Q: The target is a DUF4258 domain-containing protein from Actinomycetes: MADKANDLTNHAIQRLGQRGVSEEDARAVLGRDPFSYYHDDQWKLGYWDPKSKVFVAKTIDGNINTVMTDVDQAYINRLQGGR

The starting nanobody, numbered sequentially, is: QVQLVESGGGLVQPGGSLRLSCAASGSGRKVLIMGWYRQAPGKQRELVAHINKNDITYYADSVKGRFTISRDNAKNTVYLQMNSLKPEDTAVYYCNENYLKRLGDDRGGNETEHSWGQGTQVTVSS

A: All structures and changes in binding here are predictions, not measurements.

Q: What does Ile56Leu/Thr112Asp do?

A: Ile56 in CDR2 rests on target Trp43 and Gly82, and Thr112 in CDR3 on target Leu45. Predicted affinity decreases, so the starting design remains the reference, the best so far. No reliable pose emerges, though placing a charge beside leucine may be costly.

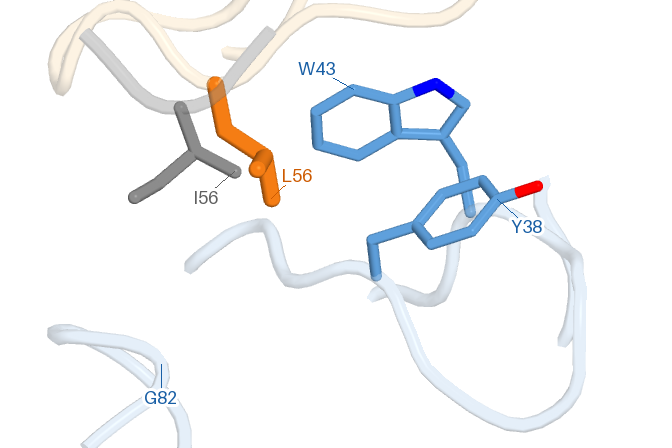
Ile56Leu near target Tyr38, Trp43 and Gly82, with the old side chain gray, the new orange and target residues blue. Each close-up shows one of several predicted models, with close polar atoms joined by dashes; some don't hold up in repeat predictions, and the text doesn't count them.

Q: And Leu100His/Glu111Tyr?

A: Leu100 touches target Pro34, while Glu111 forms a salt bridge with target Lys58. This candidate is predicted to bind more weakly. His100 meets target Asp33 and Pro34, and Tyr111 target Met1, perhaps poor compensation for the lost charge pair.

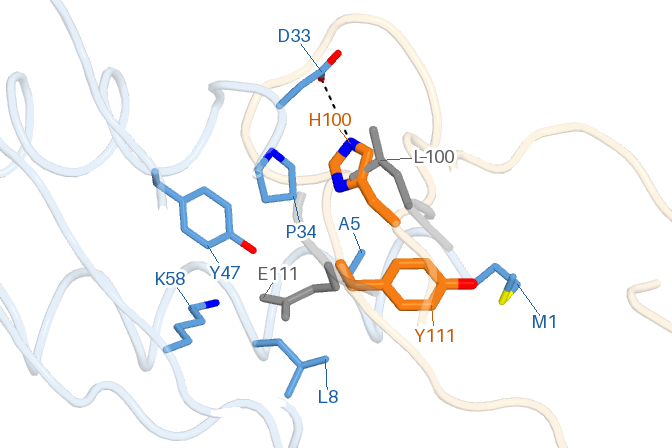
Leu100His/Glu111Tyr with target Met1, Asp33, Pro34 and Lys58.

Q: How does Leu103Val/Gly109Thr fare?

A: Leu103 grazes target Thr9, to which the Gly109 backbone hydrogen-bonds. Predicted affinity is essentially unchanged, and the reference stays. Val103 meets target Ala5, while Thr109 bonds to target Thr9 and touches target Leu30, apparently without net benefit.

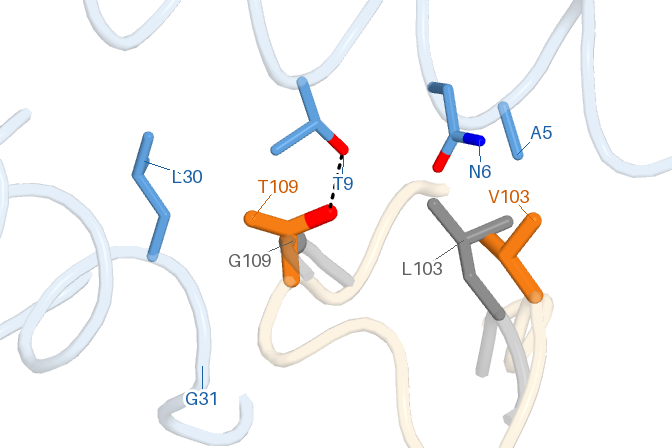
Leu103Val/Gly109Thr with target Ala5, Thr9 and Leu30.

Q: What about Asn52Phe/Leu100Gly?

A: Asn52 hydrogen-bonds to target Ser36, including its backbone, and lies against target Trp43; Leu100 covers target Pro34. Predicted affinity decreases sharply. The pose is uncertain, but phenylalanine cannot make those side-chain bonds and glycine has no side chain to pack, so either could be responsible.

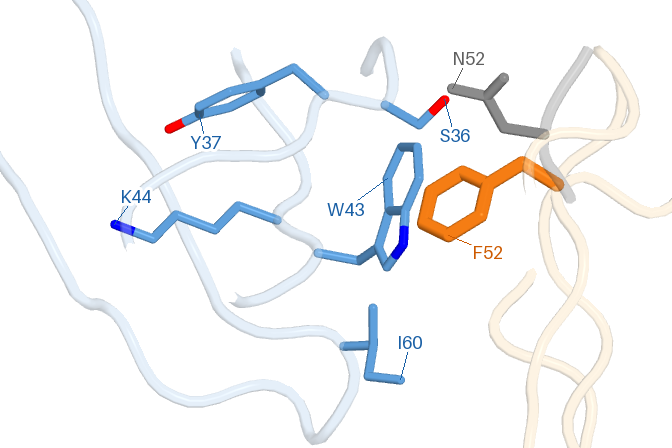
Asn52Phe with target Ser36 and Trp43.

Q: What comes of Arg107Pro/Gly109Ser?

A: Both original residues make backbone hydrogen bonds, to target Arg27 and Thr9 respectively. Predicted affinity increases, making this the reference. Pro107 packs against target Arg27 and Leu30, and Ser109 against target Ala5, although binder Arg102 loses its salt bridge to target Asp33. Proline may stiffen the loop and relieve repulsion between arginines, but neither replacement is tested alone.

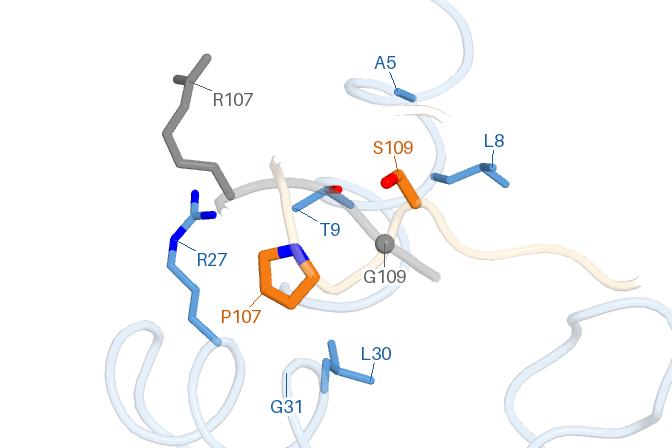
Arg107Pro/Gly109Ser with target Ala5, Arg27 and Leu30, the old binder overlaid on the new pose.

Q: And Lys30Leu?

A: Lys30 in CDR1 lies against target Asp33 and Pro34, forming a salt bridge with the first and hydrogen-bonding to the second's backbone. The replacement is predicted to be severely damaging and is dropped. There is no dependable pose; losing both polar links is a plausible cause.

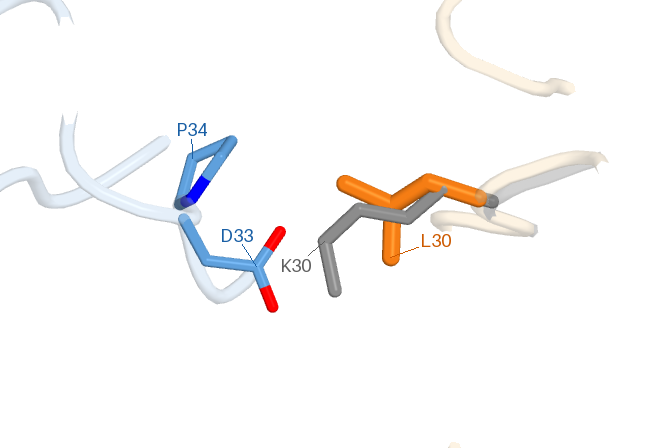
Lys30Leu overlaid on the earlier pose, with target Asp33 and Pro34.

Q: What happens with Asn54His/Ile56Val?

A: Asn54 brushes target Gln80, and Ile56 contacts target Trp43 and Gln80. The candidate is predicted to bind more weakly than the reference. His54 settles against Gln80, but Val56 keeps only Trp43, and binder Pro107 loses its packing. Valine may be too short here.

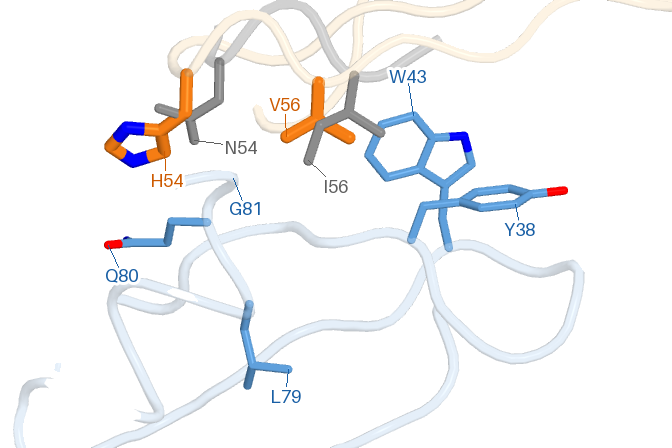
Asn54His/Ile56Val with target Trp43 and Gln80.

Q: How about Lys30Leu/Asp106Gly?

A: Lys30 has its polar links to target Asp33 and Pro34, and Asp106 leans on target Thr9. The pair is predicted to stabilize the complex and joins the reference. Binder Leu30 still packs against Asp33 and Pro34. In CDR3, Leu103 gains target Ala5, Pro107 gains target Thr9, and Gly108 bonds backbone to backbone with target Leu30. Since Lys30Leu alone is predicted to be damaging, Asp106Gly appears to make the difference, perhaps by letting the loop settle closer.

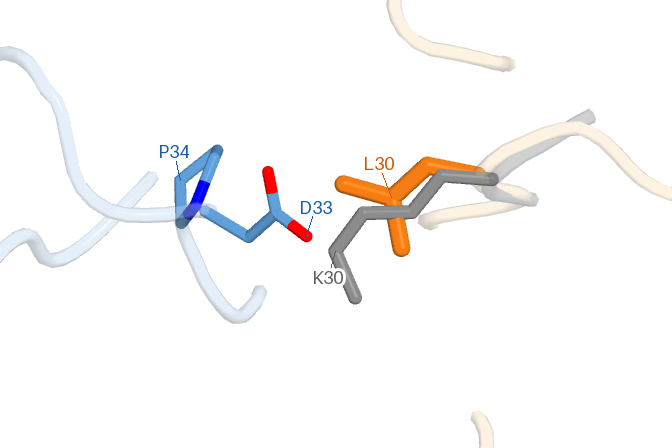
Lys30Leu with target Asp33 and Pro34.

Q: What does Pro107Tyr do?

A: Pro107 nestles against target Thr9, Arg27 and Leu30, its backbone bonded to Thr9. Predicted affinity decreases greatly from the reference. Tyr107 only skims Arg27, the pose shifts, and binder Gly108 loses its backbone bond. The loop probably depends on proline's compact, rigid ring.

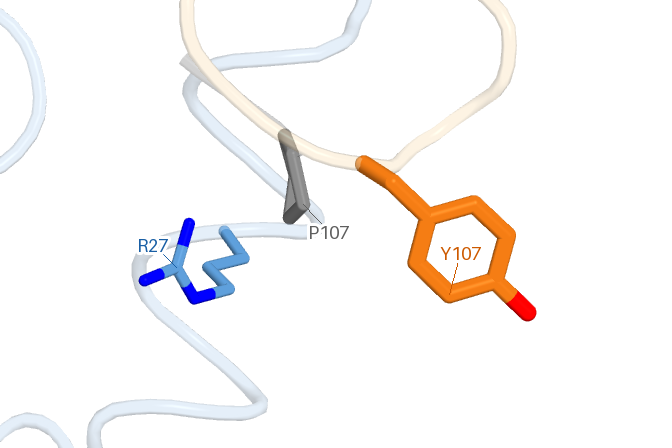
Pro107Tyr with target Arg27, the old binder overlaid on the new pose.

Q: And Leu103Tyr?

A: Leu103 sits against target Lys4 and Ala5. This candidate is predicted to bind more weakly and is set aside. Tyr103 hardly reaches Ala5, and binder Pro107 loses some contacts, suggesting that the larger ring unsettles the loop.

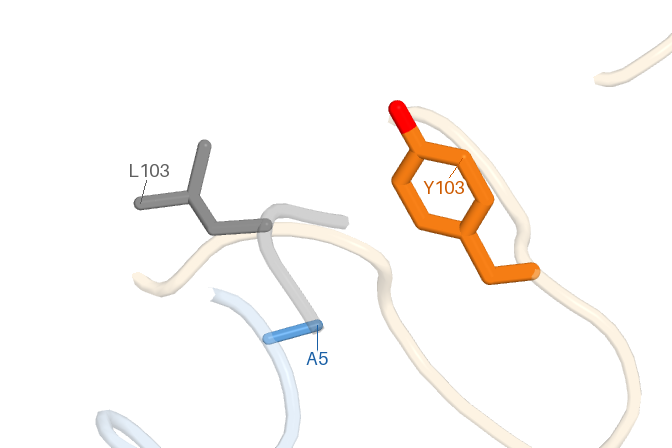
Leu103Tyr with target Ala5, the old binder overlaid on the new pose.

Q: How does Ile33Phe/Asn98Asp fare?

A: Ile33 packs against target Trp43 and Ile60, while Asn98 just grazes Ile60. The pair is predicted to destabilize the complex greatly, so the reference stays. Both new residues keep the same partners, so the contacts leave this unexplained.

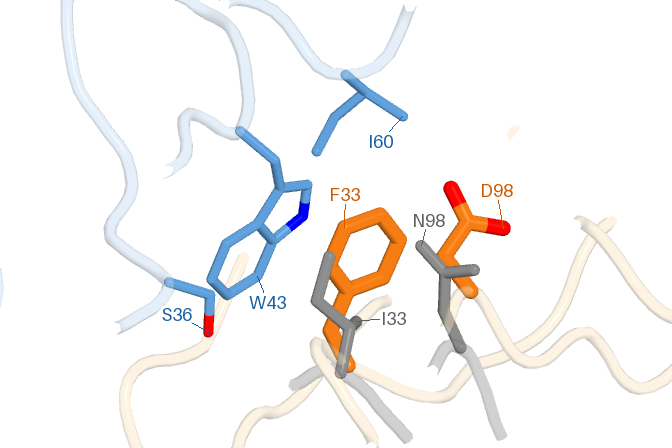
Ile33Phe/Asn98Asp with target Ser36, Trp43 and Ile60.

Q: What about Ile33Met/Thr112Leu?

A: Ile33 touches target Trp43 and Ile60, and Thr112 hydrogen-bonds to the Ile60 backbone. Predicted affinity decreases steeply, and neither is kept. Met33 retains only Trp43, while Leu112 packs against Ile60 without the bond. Losing either isoleucine's branched shape or threonine's hydroxyl could explain it.

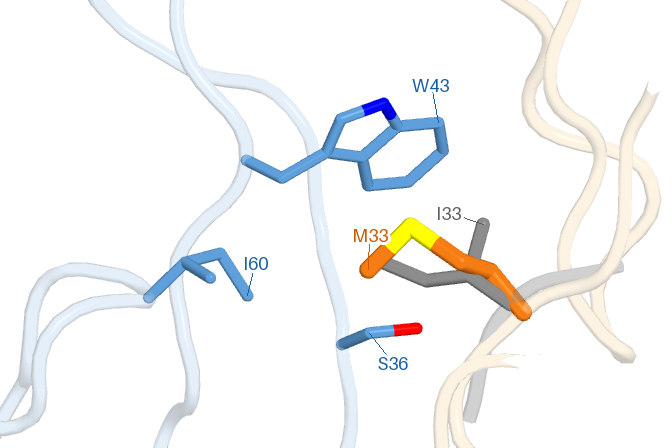
Ile33Met with target Ser36, Trp43 and Ile60.

Q: And Tyr58Lys?

A: Tyr58 in CDR2 rests on target Tyr38. The candidate is predicted to bind more tightly and becomes the reference. Binder Lys58 contacts both target Tyr38 and Trp43, probably because a long, flexible, positively charged side chain suits electron-rich aromatic rings.

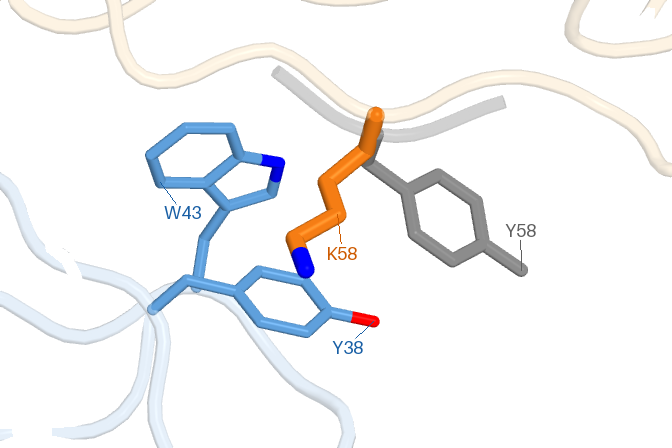
Tyr58Lys with target Tyr38 and Trp43.

Q: What comes of Leu30Gln/Leu100Ile?

A: Both binder leucines touch target Pro34, and Leu30 also meets target Asp33. The pair is predicted to be highly damaging and is discarded. Ile100 contacts both target residues, but Gln30 scarcely reaches Asp33, and binder Leu32 leaves target Leu45. The nonpolar cover around Pro34 may be loosened.

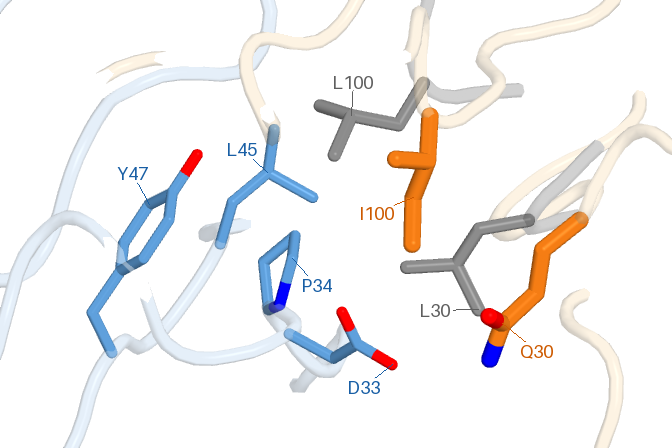
Leu30Gln/Leu100Ile with target Asp33, Pro34 and Leu45.

Q: What happens with Gly104Leu/Asn110Val?

A: Gly104 lightly touches target Ala5, and Asn110 hydrogen-bonds to target Tyr47. Predicted affinity decreases, leaving the reference in place. Leu104 finds no stable partner, while Val110 meets target Leu8 and bonds through its backbone to target Lys58. Losing the Tyr47 bond and binder Leu103's packing may outweigh those gains.

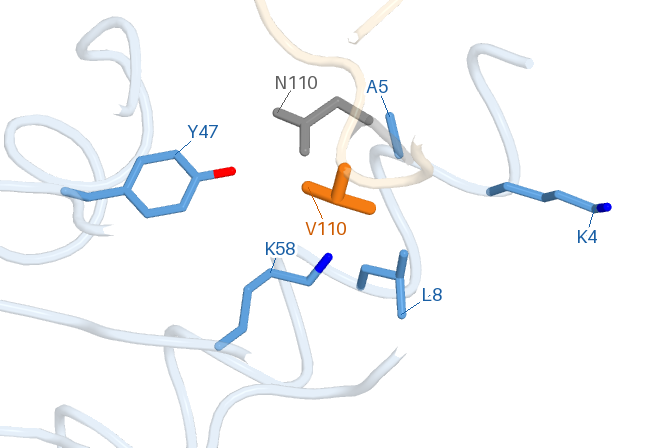
Asn110Val with target Leu8, Tyr47 and Lys58.

Q: How about Leu32Tyr?

A: Leu32 contacts target Pro34 and Leu45, its backbone bonded to target Ser36. This candidate is predicted to bind far more weakly. Tyr32 adds target Phe35 and a bond to the Pro34 backbone, but the pose shifts, binder Leu30 loses its packing, and binder Asn52 its bond to the Ser36 backbone. The ring is probably too bulky.

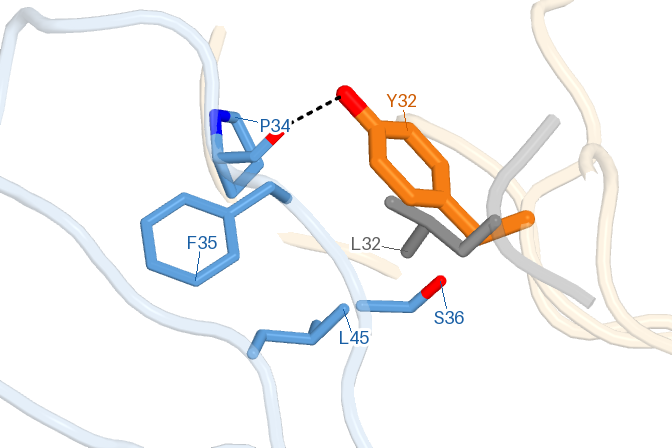
Leu32Tyr with target Pro34, Phe35, Ser36 and Leu45.

Q: Which design is best overall?

A: The one carrying Lys30Leu/Tyr58Lys/Asp106Gly/Arg107Pro/Gly109Ser, predicted to bind far more tightly than the start: QVQLVESGGGLVQPGGSLRLSCAASGSGRLVLIMGWYRQAPGKQRELVAHINKNDITKYADSVKGRFTISRDNAKNTVYLQMNSLKPEDTAVYYCNENYLKRLGDGPGSNETEHSWGQGTQVTVSS

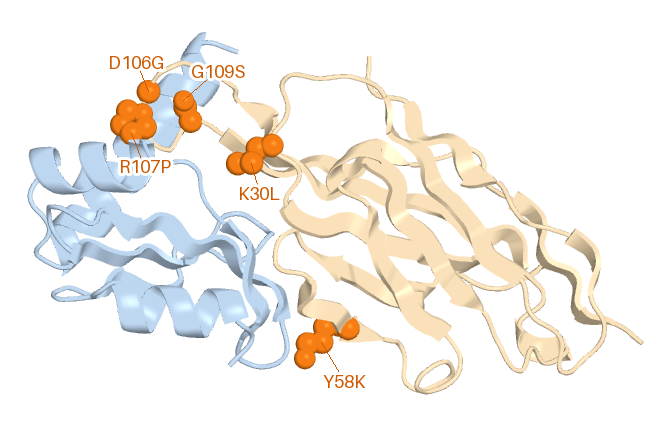
The final complex, target pale blue and binder pale orange, with changed side chains as orange spheres.

Q: What does this target want from a binder?

A: The predictions favor medium-sized aliphatic side chains: binder Leu30, Leu32 and Leu100 around target Pro34, and binder Ile33 and Ile56 against target Trp43. They also favor binder Lys58 beside target Tyr38 and Trp43, and retaining the hydrogen bonds from binder His50, Asn52, Asn110 and Thr112 to target Trp43, Ser36, Tyr47 and Ile60 respectively, though none of those four is tested alone. In CDR3, they favor Leu103 and compact Gly106, Pro107 and Ser109 against the target's helices.

They disfavor tyrosine at binder positions 32, 103 and 107, and Lys30Leu without Asp106Gly. On the weaker evidence of paired replacements, phenylalanine or methionine at binder position 33 also looks best avoided.